# Edits to a minibinder against a DUF866 domain-containing protein

The target is a DUF866 domain-containing protein from Neoptera.

Target sequence: MVKVALWITCRLDNIEELKPSGSEFRWCLKFICCNCSNKSEKWNYISLDESVPLQRGSGVSNFVCKCKFCQRENSVTIIEDSIKSFTEDDQGKFKSIVVFDCRGVEPDNFSAGEGWIAKAVNGGKEFTDVDLSEGEWEDYCDKIMEPVGIYEFQHMFQRVK

Starting binder: QSQAEQFIKFGVRAVYYALRQSVEEAEQKLRQNEQYLVPELWIILLAEYKRAKRAGEKEYYQAAKKVLRVTKRLLAEVKRRRQKQHQHNQ

Predicted complex (target, then binder):
């Protein structure tokens, strides 16, 4: 059982806040099995809106899988209170934006995907369904009469506790 | 032809320069035609990029993205030059 933080960094241009959309946001991950080191071949989408009963023990998880190689049942739970925004003050450094409680697997990769919310500076508009699949996004904010953008999106994982 | 039509034609042609030749040649055309370096051109290029991306036109939208980025940089240069000229006139 391991808690793993997802840390991100990016460059913000006329954007004051970047955050996941809410409980429906799909965290897109690849995993490595802690028992046999088999890596998942496909992307897995995990959200707070999903609740799956654990077969062993009591409780629920947001994602349950079975390792195709060793047949071990594994789970991942999103720690809701760990979800944070990336803001102007975070530029130039990595910030933890979510923590996963992992049983039997660990995150191996992350795809930013779509479903982000970006808020423009100076009372500008809020952009919904921002797509960071290519590590960048651009738009124009009429309210401030300026281009806006997110660039050089990078991530890393770090075990906590 | 209308002024708006001229901006659209210029924007699309700049993307074709980047697609068929190079982004450096597209940049040269933008620098040689500073009358088009206004926010309206960038908005047109943004729309063309988004349309092409939605349509799955991969080579074209990658060229449009390069022109979009160059145009944003050139717009910032023109803005700085205009601010410098304004300061000298005060």
């Amino acid at each position: 059982m391991v808690k793993v933080a997802l840390w991100i960094t990016c460059r913000l241009d006329n954007i004051e806040e970047l955050k996941p959309s809410g409980s429906e946001f799909r965290w897109c991950l690849k995993f490595i099995c802690c028992n046999c080191s088999n890596k998942s071949e496909k992307w897995n989408y995990i959200s707070l809106d999903e609740s799956v009963p654990l077969q062993r023990g009591s409780g629920v998880s947001n994602f349950v899988c079975k390792c195709k190689f060793c047949q071990r049942e594994n789970s991942v739970t999103i720690i809701e209170d760990s979800i944070k925004s990336f803001t102007e003050d975070d530029q130039g450094k990595f910030k933890s934006i979510v923590v996963f409680d992992c049983r039997g697997v660990e995150p191996d990769n992350f795809s930013a995907g779509e479903g982000w919310i970006a808020k423009a500076v100076n009372g500008g508009k809020e952009f919904t369904d921002v797509d960071l699949s290519e590590g960048e996004w651009e738009d124009y904010c009429d309210k401030i009469m300026e281009p806006v953008g997110i660039y050089e999106f990078q991530h890393m994982f770090q075990r906590v506790k | 032809q209308s002024q708006a039509e001229q901006f659209i034609k210029f924007g699309v042609r700049a993307v074709y320069y980047a697609l068929r030749q190079s982004v450096e040649e597209a940049e040269q055309k933008l620098r040689q035609n500073e009358q088009y370096l206004v926010p309206e051109l960038w908005i047109i290029l943004l729309a063309e990029y988004k349309r092409a991306k939605r349509a799955g036109e991969k080579e074209y939208y990658q060229a449009a993205k390069k022109v979009l980025r160059v145009t944003k940089r050139l717009l910032a240069e023109v803005k700085r030059r205009r601010q410098k000229q304004h300061q000298h006139n005060q």

Every structure and outcome described here comes from computational prediction, not from measurement.

## Step 1: A76->R

How does A76->R in the binder look for binding?

Very promising: predicted binding improves greatly over the starting design. The small alanine, on helix 4, has no lasting contact with the target. Arginine reaches across to form salt bridges with target D13 and E146 and a hydrogen bond to the backbone of target P147. Its long side chain ends in a positively charged guanidinium group that can engage several oxygens at once, which probably suits this acidic patch. The variant becomes the baseline.

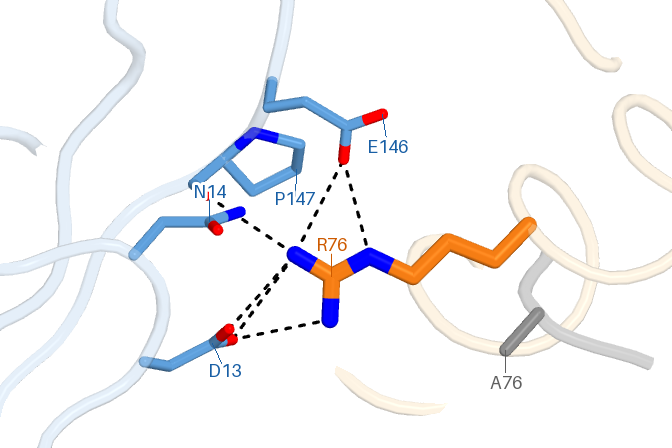
A76->R, with the old side chain in gray, the new one in orange, and target D13, N14, E146 and P147 in blue. Here and below, any dashes link polar atoms that lie close in one sampled model; only those that persist from model to model count as bonds in the text.

## Step 2: A14->I and K50->R

Would the variant with A14->I and K50->R be a stronger or a weaker candidate for binding the target?

Stronger, the prediction suggests. Binder position 14, on helix 1, makes no stable target contact with either side chain. On helix 3, R50 keeps the lysine's salt bridge to target D139 and adds a hydrogen bond to the backbone of target E138. That bond could explain the gain, but isoleucine might also affect the binder's own fold, so neither edit can take the credit alone. Both join R76 in the baseline.

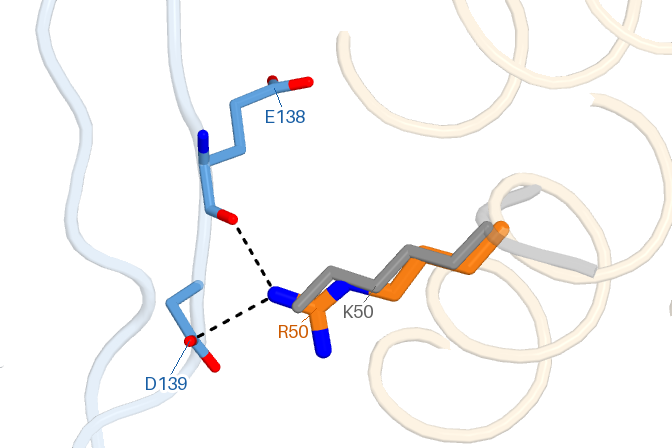
K50->R beside target E138 and D139.

## Step 3: I43->Y

Is I43->Y best classified as affinity-enhancing, affinity-reducing or neutral?

It is predicted to be strongly affinity-reducing. Binder I43, on helix 3, rests against target Y140, and tyrosine does the same, so the contacts do not explain the drop. A compact aliphatic side chain may simply fit against the target's ring better than a bulky one with a polar tip. The baseline keeps I43.

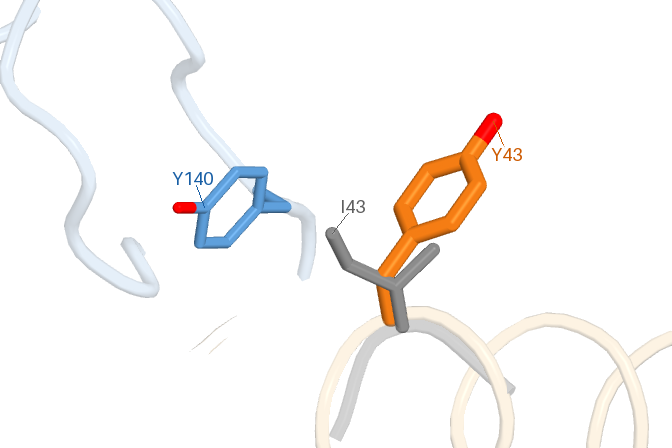
I43->Y next to target Y140.

## Step 4: K72->R

How does the binder with K72->R compare with the baseline?

It is expected to underperform by a wide margin. Binder K72, on helix 4, forms a salt bridge with target D13, lies against target P147 and hydrogen-bonds to target Y151. Arginine keeps the D13 and P147 contacts but loses the bond to Y151.

Other binder residues shift too. R69 loses its bridge to target E138 and its contact with Y151, W42 trades packing against target D139 for a backbone hydrogen bond, and K65 settles against target E136. The larger head group may disturb a closely fitted arrangement despite carrying the same charge. K72 stays.

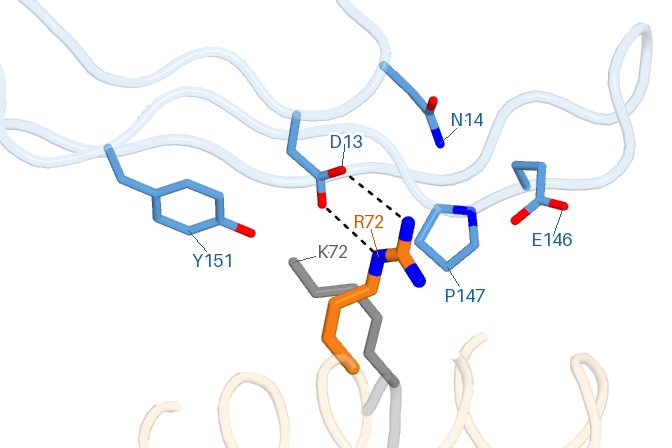
K72->R among target D13, N14, E146, P147 and Y151.

## Step 5: P39->Q and R76->K

How do P39->Q and R76->K together look for binding?

Very poor; predicted binding deteriorates sharply. In the baseline, P39 on helix 3 sits against target Y140, while R76 links target D13, E146 and P147. The variant cannot be placed reliably on the target, so its contacts are unknown. Either a polar residue beside the target's ring or a shorter cation at the acidic patch could be harmful, and this step does not separate them. Neither edit is kept.

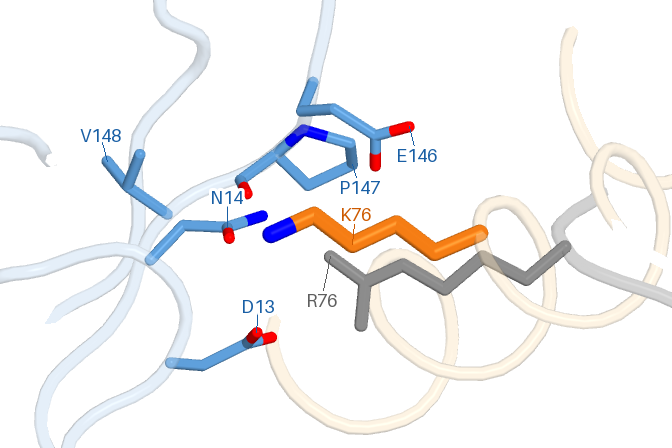
R76->K, with the variant laid onto the baseline's pose, near target D13, N14, E146, P147 and V148.

## Step 6: R50->K and K65->F

Would R50->K with K65->F make a stronger or a weaker candidate?

Much weaker, by prediction, and no dependable binding arrangement emerges. The edits replace the arginine that engages target E138 and D139, and the helix 4 lysine that pairs with target E136. Phenylalanine cannot form a salt bridge, and earlier designs dock with K50, so suspicion leans toward F65, although its effect is not isolated. The baseline is unchanged.

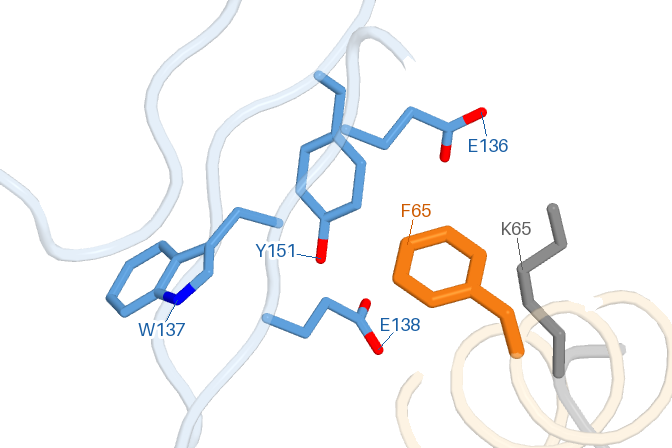
K65->F with target E136, W137, E138 and Y151.

## Step 7: R76->K

Does R76->K alone count as affinity-enhancing, affinity-reducing or neutral?

Strongly affinity-reducing, as modelled. Lysine retains the salt bridge to target D13 but gives up the bridge to target E146 and the hydrogen bond to the P147 backbone. Positive charge alone appears insufficient here, probably because lysine lacks arginine's reach and broad spread of hydrogen-bond donors. This edit can therefore produce a large loss without the P39->Q that accompanies it in step 5. R76 stays.

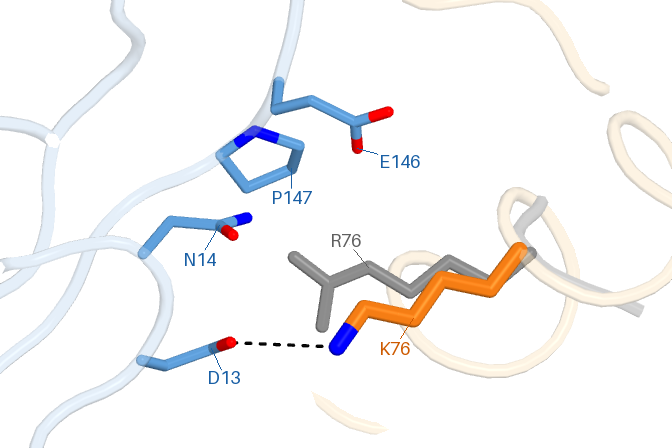
R76->K beside target D13, N14, E146 and P147.

## Step 8: R50->M and K79->D

How does the binder with R50->M and K79->D fare against the baseline?

It is predicted to fall far short, and its position on the target is uncertain. Methionine has length but cannot reproduce R50's salt bridge to target D139 or its hydrogen bond to target E138. On helix 4, aspartate replaces a lysine paired with target E146, potentially turning attraction into repulsion. Both edits make the binder less positive against an acidic surface, a plausible shared cause. Both are dropped.

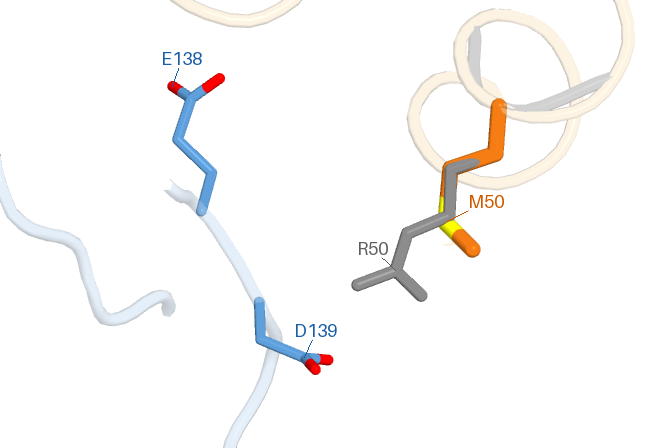
R50->M, with the variant overlaid on the baseline's pose, near target E138 and D139.

## Step 9: R50->H and K53->N

What is the outlook for binding with R50->H and K53->N?

Poor; computed binding falls steeply. Histidine only grazes target E138, losing arginine's backbone hydrogen bond there and its bridge to target D139. Binder K53, a turn further along helix 3, pairs with target E134, whereas asparagine finds no lasting partner. These shorter, largely uncharged side chains seem unable to hold the acidic stretch, though the share of each is unknown. The baseline keeps R50 and K53.

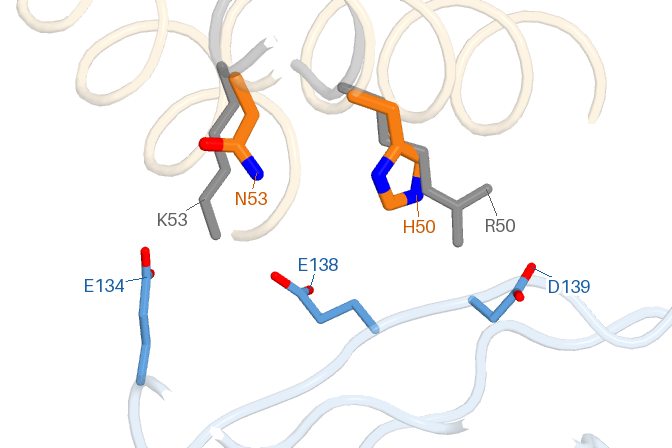
R50->H and K53->N with target E134, E138 and D139.

## Step 10: K53->G and K65->R

Is the variant with K53->G and K65->R a stronger or a weaker candidate?

Weaker, it seems from the prediction. Glycine removes the salt bridge to target E134 and, being flexible, may also loosen helix 3. Arginine at binder position 65 preserves the bridge to target E136, and binder Y61 gains a hydrogen bond to target E134. The missing K53 bridge is the most visible cost, but R65 could contribute as well. Neither edit is carried forward.

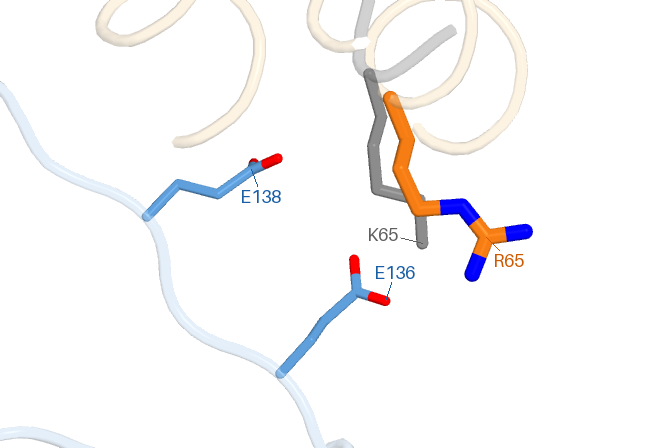
K65->R next to target E136 and E138.

## Step 11: L46->N

Should L46->N be classed as affinity-enhancing, affinity-reducing or neutral?

Affinity-reducing, with a large predicted loss. Binder L46, on helix 3, nestles against target D139, while the asparagine variant has no trustworthy placement from which to read contacts. Leucine probably supplies a snug nonpolar surface among the charged pairs, which a smaller, polar amide would not. L46 stays.

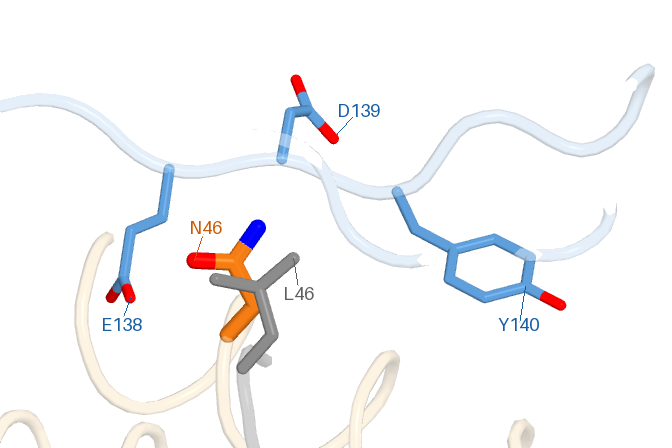
L46->N near target E138, D139 and Y140.

## Step 12: R50->Y and R76->F

How do R50->Y and R76->F affect the binder relative to the baseline?

The variant is expected to underperform badly. Tyrosine keeps a hydrogen bond to the backbone of target E138 but loses the salt bridge to target D139. Phenylalanine holds none of R76's contacts with target D13, E146 and P147, and binder W42 also slips off D139. Aromatic bulk appears to be a poor substitute for charge, at least when both positions change together. The arginines remain.

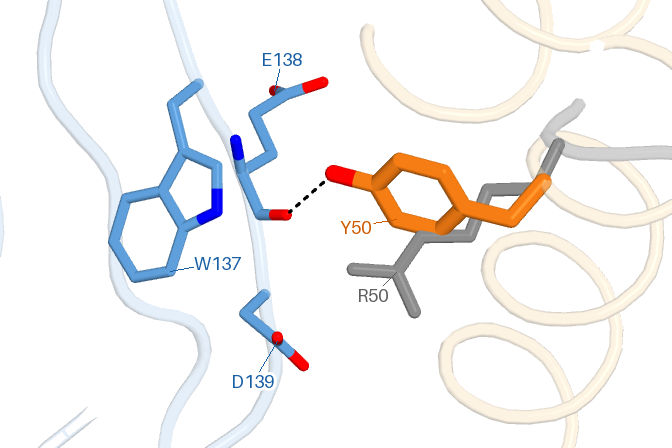
R50->Y with target W137, E138 and D139.

## Step 13: R76->P

How does R76->P look for binding?

Very poor; modelled binding deteriorates greatly. The salt bridges to target D13 and E146 vanish, along with the hydrogen bond to target P147. New packing, of binder W42 against target E138 and binder K72 against target D13, does not compensate. Proline may also distort helix 4, but the lysine result suggests that losing arginine's contacts is costly enough by itself. The edit is discarded.

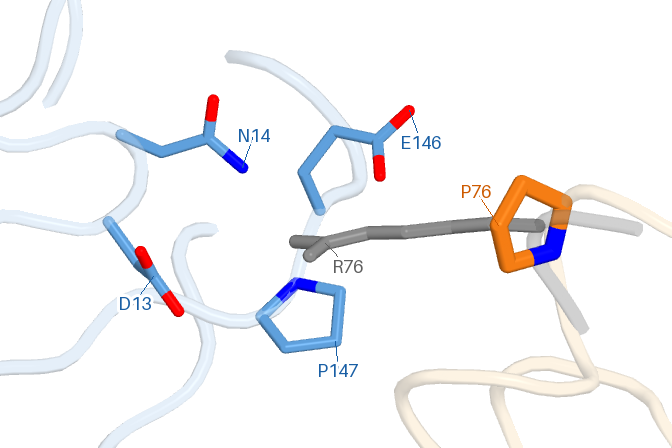
R76->P near target D13, N14, E146 and P147.

## Step 14: I43->N and L68->Y

Would I43->N with L68->Y give a stronger or a weaker candidate?

A far weaker one is predicted. Asparagine still touches target Y140, though with less nonpolar surface than isoleucine. On helix 4, L68 only brushes target E138, whereas tyrosine lies against it and forms a hydrogen bond. Binder E40 also gains contact with target M145.

However, binder K53 loses its bridge to target E134, R69 its packing with target Y151, and R76 its bridge to target E146. The new contacts apparently come at the expense of more valuable ones, and either edit could be responsible. Neither is kept.

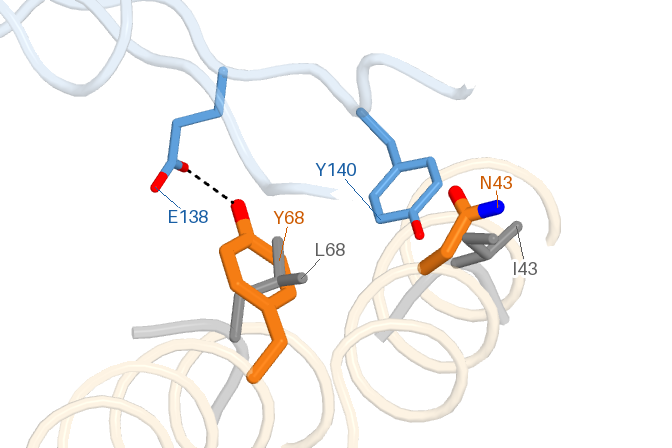
I43->N and L68->Y with target E138 and Y140.

## Step 15: W42->F

Is W42->F affinity-enhancing, affinity-reducing or neutral toward the target?

About neutral, as computed. Binder W42, on helix 3, lies against target D139, Y140 and P147. The smaller phenylalanine loses D139 but still covers Y140 and P147, suggesting that contact with those rings is the useful part and that tryptophan's extra bulk is dispensable. With no clear gain, the baseline keeps W42.

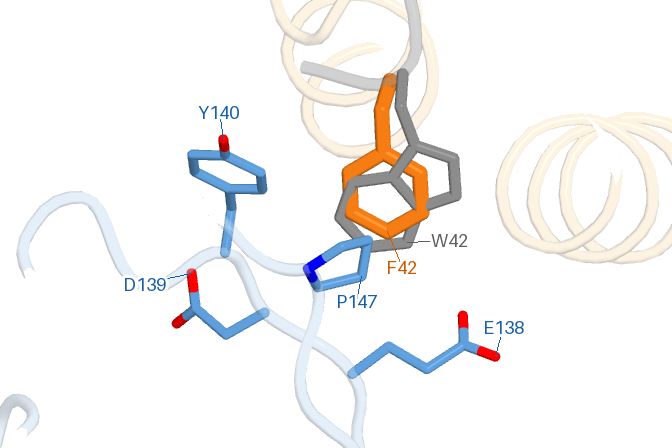
W42->F among target E138, D139, Y140 and P147.

## Step 16: W42->Y and A63->K

How does the binder with W42->Y and A63->K compare with the baseline?

It is predicted to roughly match it. Like phenylalanine, tyrosine stays against target Y140 and P147 while letting go of target D139. Binder position 63, on helix 4, has no persistent target contact as alanine or lysine. Although the edits come together, the result fits the idea that position 42 accepts different aromatic rings. Neither edit is adopted.

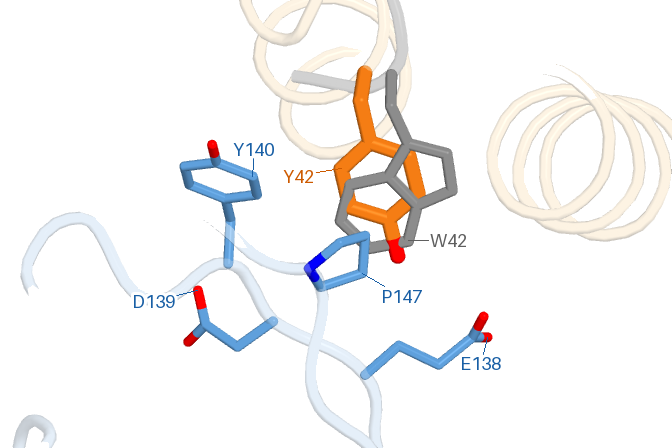
W42->Y beside target E138, D139, Y140 and P147.

## Step 17: K72->A

What is the outlook for binding with K72->A?

Poor; predicted binding drops sharply. Alanine still touches target P147 but loses lysine's salt bridge to target D13 and hydrogen bond to target Y151. Binder R69 and R76 also lose their bridges to target E138 and D13, respectively, and W42 parts from target D139, while K65 gains packing with target E136. Together with step 4, this suggests that lysine both makes its own contacts and helps seat its neighbours. K72 stays.

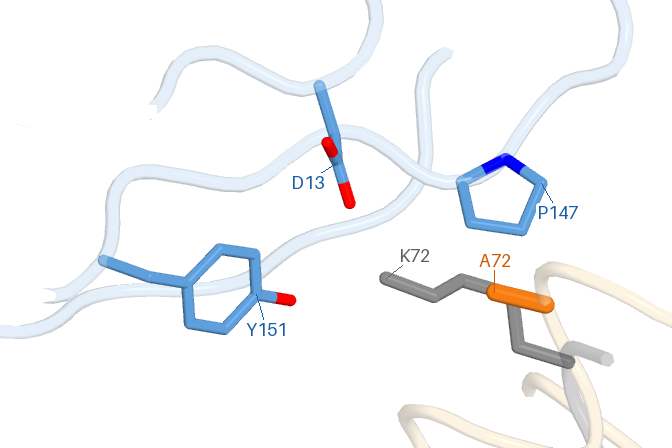
K72->A with target D13, P147 and Y151.

## What this target wants from a binder

The best design in the series is the step 2 variant, which carries A14->I, K50->R and A76->R. It is predicted to bind far better than the start, and its interface is modelled with confidence.

Final binder: QSQAEQFIKFGVRIVYYALRQSVEEAEQKLRQNEQYLVPELWIILLAEYRRAKRAGEKEYYQAAKKVLRVTKRLLREVKRRRQKQHQHNQ

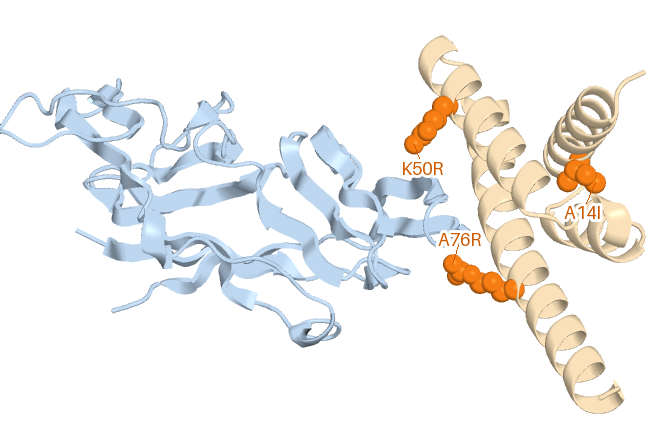
The whole final complex, with the target in pale blue, the binder in pale orange and the side chains that differ from the start as orange spheres.

The predictions favor a positively charged face on binder helices 3 and 4, set against the target's acidic strands. The clearest preferences are arginine at 76, spanning target D13, E146 and the P147 backbone, and lysine at 72, meeting target D13, P147 and Y151. Arginine also appears to suit position 50, opposite target E138 and D139. That evidence comes only from paired edits, as does the case for cations at 53, 65 and 79, facing target E134, E136 and E146. Binder R69 bridges target E136 and E138 but is never varied.

Alongside these charges, the predictions favor nonpolar packing from helix 3: an aromatic ring at 42 against target Y140 and P147, isoleucine at 43 against Y140, and leucine at 46 against target D139. Binder P39 also touches Y140, though its contribution is not isolated.

They argue against exchanging lysine and arginine at 72 or 76, removing or reversing the interface's positive charges, and placing tyrosine at 43 or asparagine at 46. They also disfavor variants that gain new contacts while breaking the surrounding salt bridges.